Editing a minibinder against a bacterial glutamyl-tRNA amidotransferase

This site on a bacterial glutamyl-tRNA amidotransferase posed a problem of mixed chemistry. Its largely helical surface scatters a few leucine, isoleucine and aromatic side chains among many basic and acidic ones, so a binder has to cover nonpolar patches without stranding nearby charges away from water. The starting design was a 71-residue minibinder with two helices. All structures and binding effects described here were computed rather than measured, and they may be mistaken.

Target sequence: MSLKQKILQDMRAAQKGGDKLKLSVIRLILSDIKYKEIKLRKDAEDQEVLEVLSSAVKKRKESIEQFQKGGRDDLVEKERTELEHIQSYLPPKLSEEKLLQLIDQTVNEVEAEGPKDMGKVMRAIMPKIKGRADGKTVNNLVSSRLTSTQSQD

Starting binder sequence: DDDDDDEEYRRELRELLREVLKDLAELLRSAGGDPDMRAYVRFKARNILELMREGGVEDEEIEEELEEILR

Predicted starting complex, target first:
Amino acid sequence: MSLKQKILQDMRAAQKGGDKLKLSVIRLILSDIKYKEIKLRKDAEDQEVLEVLSSAVKKRKESIEQFQKGGRDDLVEKERTELEHIQSYLPPKLSEEKLLQLIDQTVNEVEAEGPKDMGKVMRAIMPKIKGRADGKTVNNLVSSRLTSTQSQD
Amino acid sequence: DDDDDDEEYRRELRELLREVLKDLAELLRSAGGDPDMRAYVRFKARNILELMREGGVEDEEIEEELEEILR
């Protein structure tokens, strides 16, 4: 099931359950998707939907900052609830276990032998992560992996 | 032509925006004069106007109701 189809399914559930705030959020997201489809002149695929969702998150975070500066904690609460609904559609970050597996795979692929190959490993792994892990976390784990391998020798 | 395809997508967007507008109107009515909820609804209505302008979507009925909410 595509991400757009999941969002549509959740719209129907929110309508059935009477969750008016959630329903409004979902319909705005679908409107943003439709606007993007107009520019693309084709139906949005998961990649375009993720771009819409990421932009929607950014907009809500900006609104939260404005409401906080204005002392409007009540509006902050409402906007945070919308943000949570939107974030639920974004893919989770890679678990440490999966990230370590990817690091091991990449180290083997580029035949890295130790810390001197750090740049080689990072250049190969960063496209595979696609932003689903913090860059500092990846750097630290790769460094530890390459140092651990050298120590075992 | 290309205009026919664009009009279909724009029609679908108008339908979505009408549903969003109905949701906002209901929230405004249920607010019972609560100034915080009214401010929140007005904020969302302004965002919809921006979306319509950026997307080149015009609809007199939608714009008229949004202007009522923004009063």

Each variant was made from the running best, initially the starting design, and compared with it. Edits always name binder residues.

1. D23M with E26R was predicted to impair binding severely. Binder D23 and E26 had formed salt bridges with target R27 and K20, respectively, and the variant could not be placed reliably on the target. Methionine removed one negative charge and arginine reversed the other, which probably suited this basic patch poorly, though their effects were not separated.

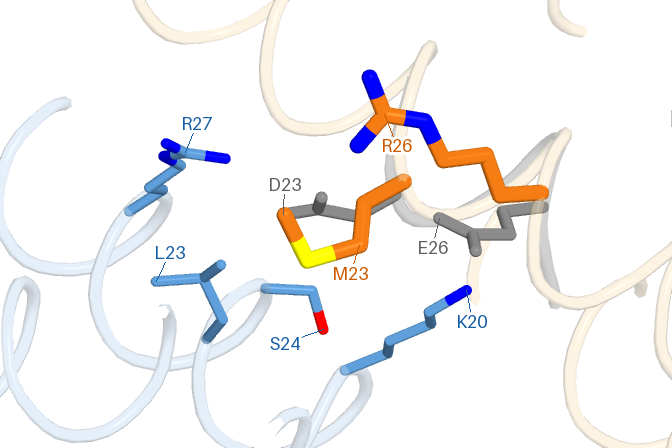
D23M and E26R near target K20, L23, S24 and R27, with old side chains in gray, new ones in orange and target residues in blue. Only one of the repeated predictions is pictured each time, with dashes for its possible hydrogen bonds; the description keeps to bonds found in a majority of the models.

2. With D23N alone, predicted binding was weaker. The aspartate had rested against target L23 and paired with target R27, whereas the new complex was too uncertain to yield contacts. Asparagine keeps nearly the same size and shape without the charge, which suggested that the charge itself mattered here.

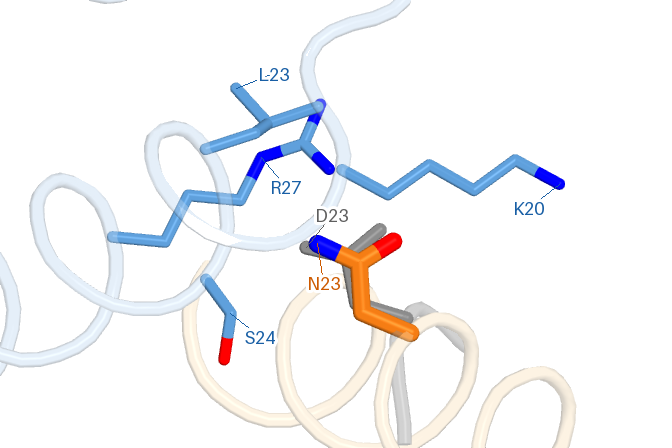
D23N beside target K20, L23, S24 and R27.

3. L16S with D36M had a strongly negative predicted effect. Binder L16 had lain against target L30, and binder D36 had made a salt bridge with target R72 while sitting close to the target's acidic D74. No dependable arrangement emerged for the variant. Losing the nonpolar contact, the ion pair or both could have been responsible.

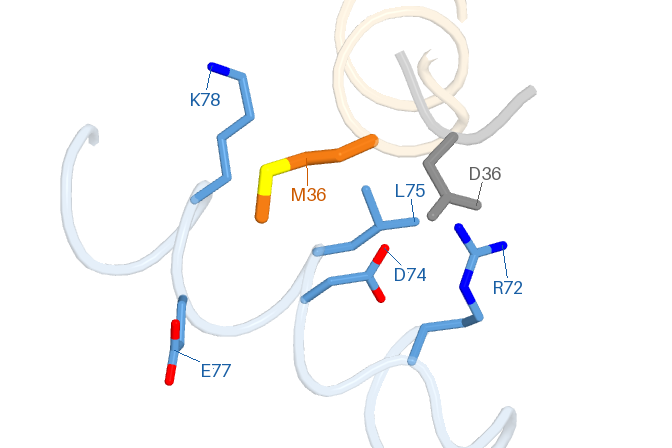
D36M among target R72, D74, L75, E77 and K78.

4. Y40R gave much higher predicted affinity and became the running best. The tyrosine had touched target L21, L75 and K78 and hydrogen-bonded to target E79 and E82. Arginine formed salt bridges with both glutamates and lay against target F67, so a long cation probably matched this acidic spot better than a neutral hydroxyl. Elsewhere, binder D34 gained a salt bridge with target R72, binder K44 met target L28, and binder E54 hydrogen-bonded to target Y35.

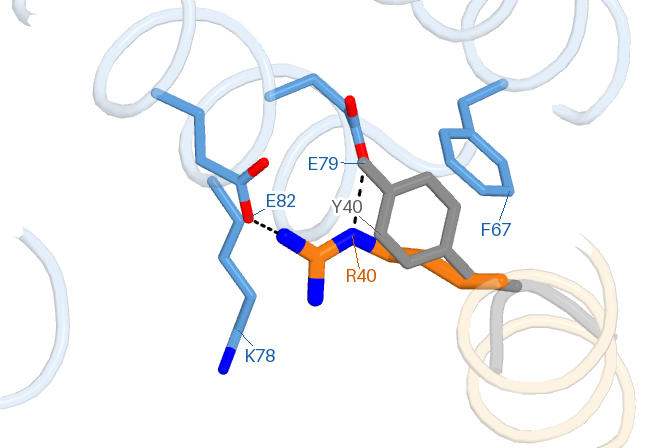
Y40R with target F67, K78, E79 and E82, shown with the two binders superposed.

5. M37W with L51F made the design far less likely to bind, by the model. Tryptophan kept the methionine's contact with target L75 and added target K78, while phenylalanine met target Y35 as leucine had. However, binder V20 lost target L28 and binder E54 lost its packing against target Y35. The bulkier rings may have disturbed the seating of the helices, but neither could be singled out.

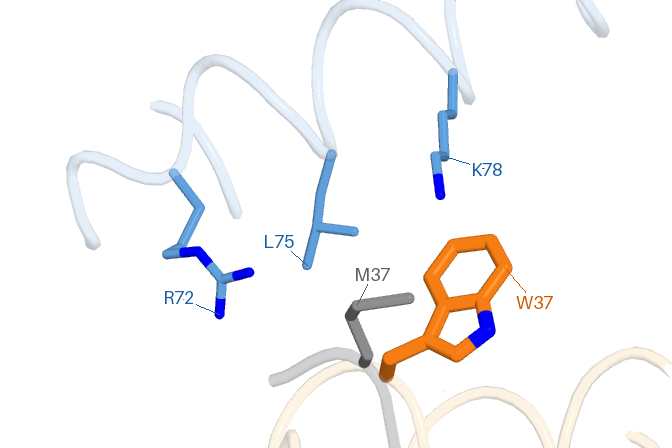
M37W next to target R72, L75 and K78.

6. L13D lowered predicted affinity. Leucine had nestled against target S31, K34 and I38, whereas aspartate kept only K34, with which it formed a salt bridge. Binder Y9 also lost its packing against target E37, I38 and R41. The new ion pair, along with some contacts gained elsewhere, apparently did not repay the lost nonpolar fit.

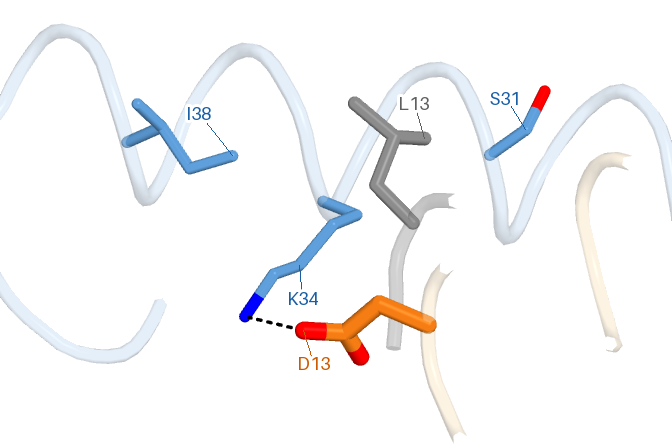
L13D facing target S31, K34 and I38.

7. For R10F with E12D, predicted binding was much weaker. Phenylalanine touched target I38 as arginine had, and the shorter aspartate kept the salt bridge to target K34 but no longer lay along its side chain. Binder Y9 lost contact with target R41 and K42, while several binder residues gained contact with target Y35. This suggested a shifted interface, without showing which edit caused it.

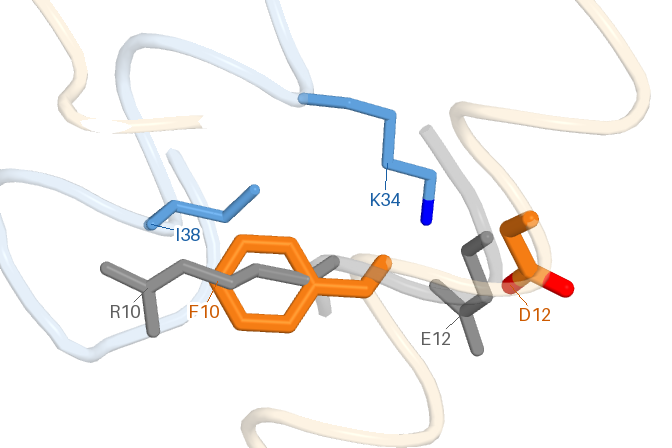
R10F and E12D with target K34 and I38.

8. M37A was predicted to improve binding and joined Y40R in the running best. Methionine had leaned on target L75, which alanine only grazed, and binder K44 lost its contact with target L28. These losses did not explain the gain. One possibility was that a small side chain eased crowding near the start of the second helix.

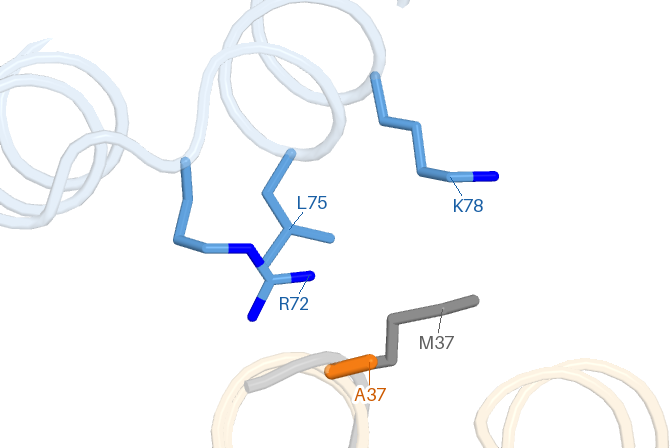
M37A next to target R72, L75 and K78.

9. V20D left predicted affinity about the same and was not kept. Valine had touched target R27; aspartate touched target R27 and L28 and hydrogen-bonded to target S31. Meanwhile, binder E19 lost its salt bridge with target R27 and binder R10 lost target I38, so gains and losses may have cancelled.

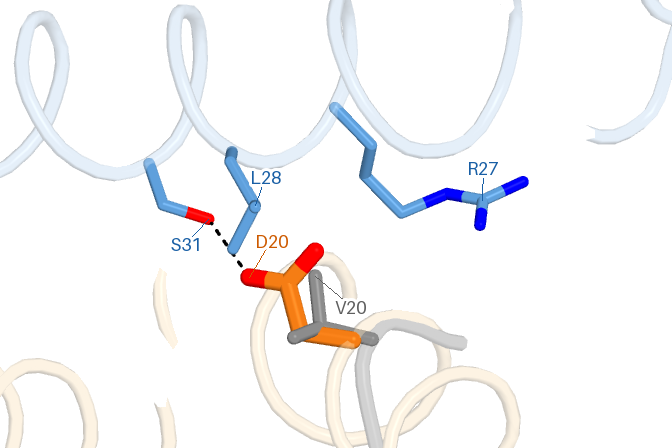
V20D beside target R27, L28 and S31.

10. The predicted effect of E19G was roughly neutral, and the running best stood. Glutamate had lain against target R27 and formed a salt bridge with it, while glycine hardly reached it. That bridge seemed dispensable, perhaps because binder D23 also paired with the same arginine.

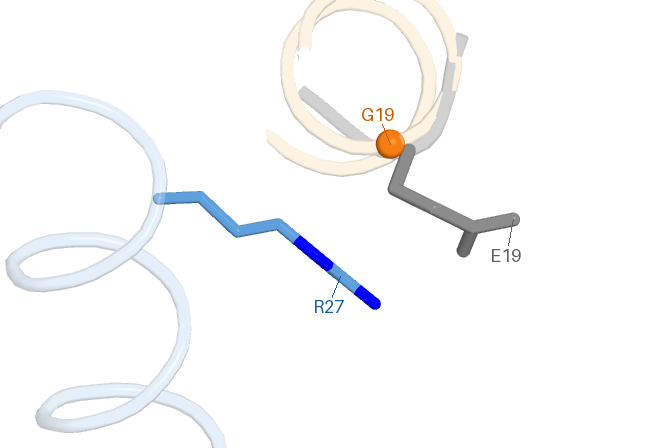
E19G opposite target R27.

11. D34E with L51F was predicted to impair binding greatly. Binder D34, in the loop, had paired with target R72 near target D74, and binder L51 had rested on target D32 and Y35. The variant had no trustworthy placement. Both variants containing L51F had now fared badly, which cast suspicion on the ring, but it was never tried alone.

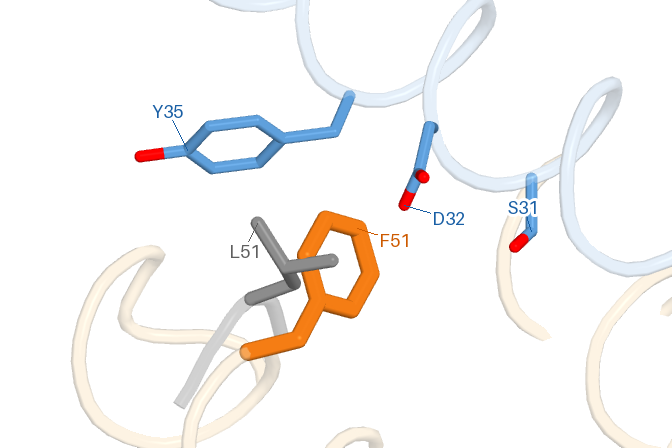
L51F near target S31, D32 and Y35.

12. E19D made little difference to predicted binding and was set aside. The shorter acid preserved both the packing and the salt bridge with target R27. Taken with the glycine variant, this suggested that binder position 19 was tolerant despite its direct contact with the target.

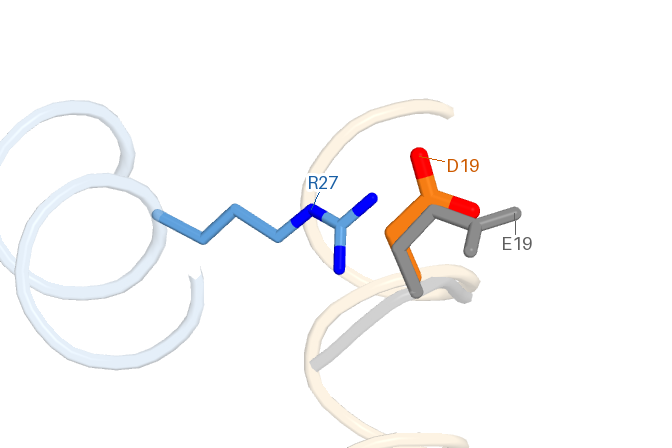
E19D opposite target R27.

13. With E12L, the design was about as likely to bind, by the model, and the edit was not retained. Glutamate had run alongside target K34 and paired with its charge; leucine scarcely brushed it. Surface salt bridges often contribute little because water solvates the separate charges well, which may have applied here.

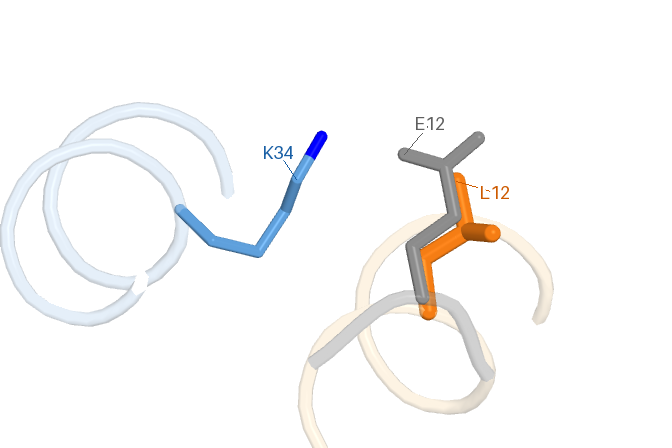
E12L beside target K34.

14. M52Y left predicted binding essentially unchanged, so methionine stayed. Neither side chain made a persistent contact with the target. Binder K44 gained a salt bridge with target E79, without evident benefit.

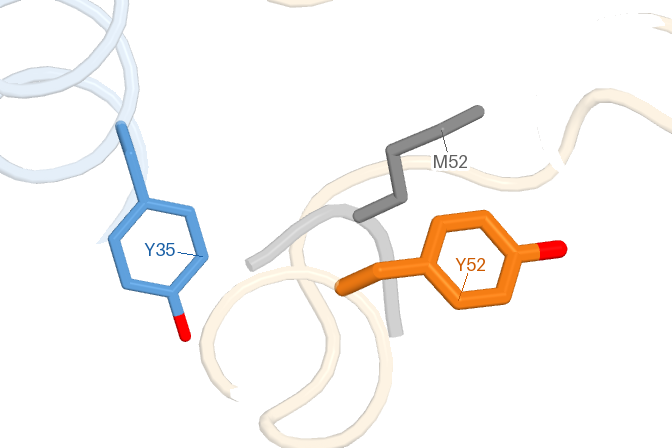
M52Y shown with target Y35.

15. L17Q had no clear effect on predicted affinity and was not carried forward. Leucine had only skimmed target S31, whereas glutamine lay against target Y35 and hydrogen-bonded to it. Binder Y9 gained a hydrogen bond to target E37 but lost its contacts with target R41, K42 and the backbone of D43, and binder E54 paired with target K39. The exchange appeared to be about even.

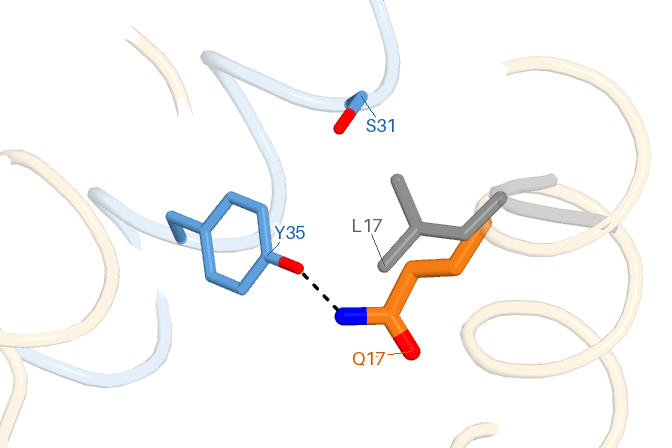
L17Q near target S31 and Y35.

16. M52A with E54N had a positive predicted effect, and both edits entered the running best. Binder position 52 had no lasting target contact before or after. Binder E54 had also lacked one in the preceding design, but asparagine settled against target Y35 and made a backbone hydrogen bond with target K39. Those contacts offered a plausible explanation, although an indirect contribution from alanine could not be excluded.

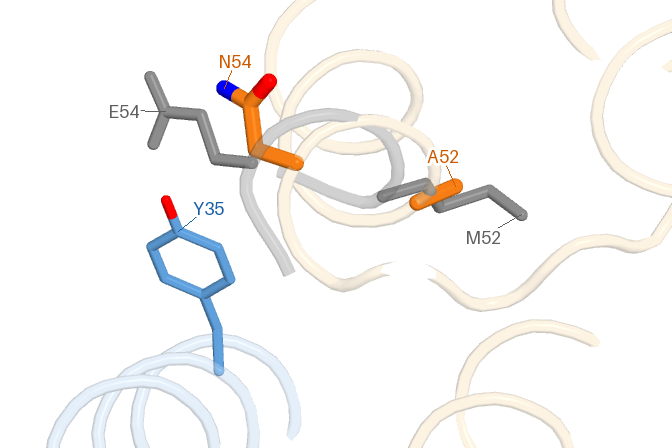
M52A and E54N shown with target Y35.

17. Y9F with R10Y weakened predicted binding. Binder Y9 had touched target K34, E37, I38, R41 and K42 and hydrogen-bonded to target D43, including its backbone. Phenylalanine, lacking the hydroxyl, lost those bonds and kept only target E37, I38 and K42. The new Y10 sat against target I38, which arginine had only grazed. The missing hydroxyl was a likely cause, though it was not isolated.

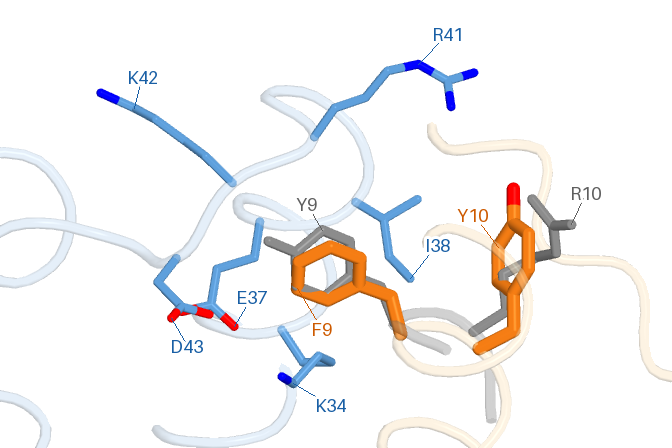
Y9F and R10Y among target K34, E37, I38, R41, K42 and D43.

18. Predicted affinity was far lower for L13A with D23K. Binder L13 had fitted against target S31, K34 and I38, and binder D23 had touched target S24 and paired with target R27. The variant's position on the target was unresolved. Alanine removed most of a nonpolar side chain and lysine put a positive charge where arginine's partner had been, so both plausibly contributed.

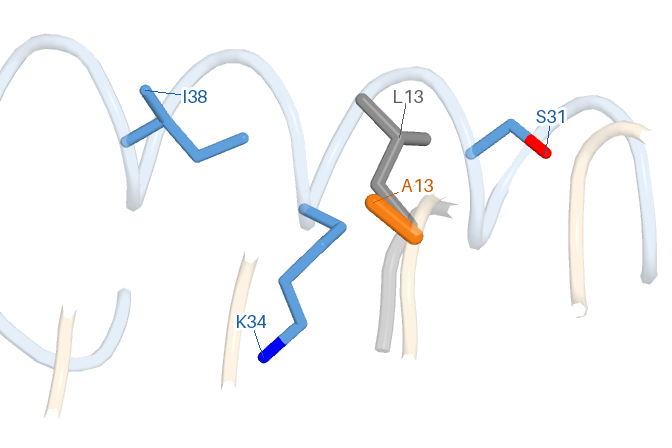
L13A with target S31, K34 and I38, shown with the two binders superposed.

19. D23Q with K44Y left the design much less likely to bind, by the model. Binder D23 had paired with target R27, and binder K44 with target E82 despite the nearby positive charge of target R60. No reliable complex was obtained. Each edit removed a charge from a salt bridge, and tyrosine added bulk, but their shares of the loss remained unknown.

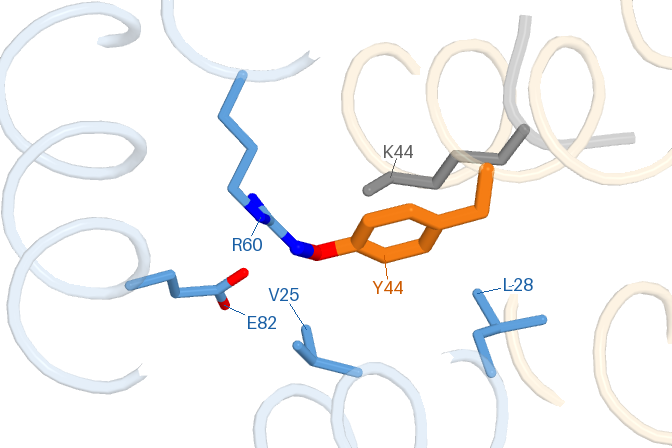
K44Y among target V25, L28, R60 and E82.

The overall best was variant 16, carrying M37A, Y40R, M52A and E54N. Its interface was modelled with confidence, and its predicted binding was much stronger than that of the starting design.

Final binder sequence: DDDDDDEEYRRELRELLREVLKDLAELLRSAGGDPDARARVRFKARNILELARNGGVEDEEIEEELEEILR

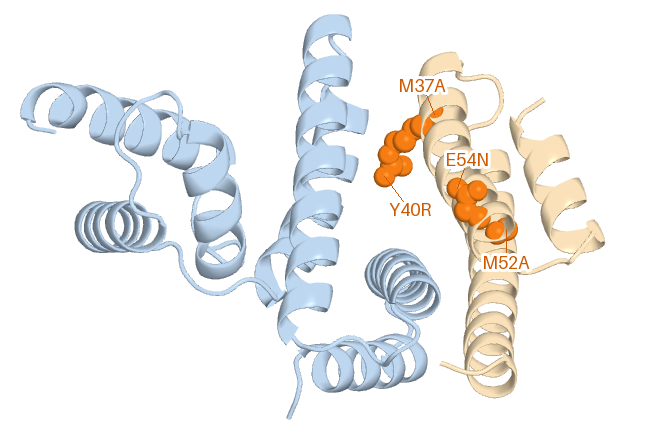
The whole final complex, with the target in pale blue, the binder in pale orange and side chains that differ from the start as orange spheres.

On the binder's first helix, the predictions favored aspartate at position 23, facing target R27, and leucine at 13, against target S31, K34 and I38. Less directly, they favored tyrosine at 9, whose hydroxyl reached target D43. Binder L16, V20 and I48 covered target L30 and L28 in the model, although position 20 also accepted aspartate.

On the second helix, the clearest preference was for arginine at 40, pairing with target E79 and E82, followed by a small side chain at 37 near target L75. Alanine at 52 and asparagine at 54 were favored as a pair, with the asparagine meeting target Y35 and K39.

The predictions argued against removing the charge at binder position 23 or introducing an acid at 13. Aromatic replacements at 10, 37, 44 and 51 were also suspect, but only on evidence from paired edits. Single edits at 12, 17, 19, 20 and 52 changed little, even when they made or broke polar contacts. Overall, the model favored well-placed charges opposite target R27 and the E79 and E82 pair, with nonpolar packing preserved around target I38.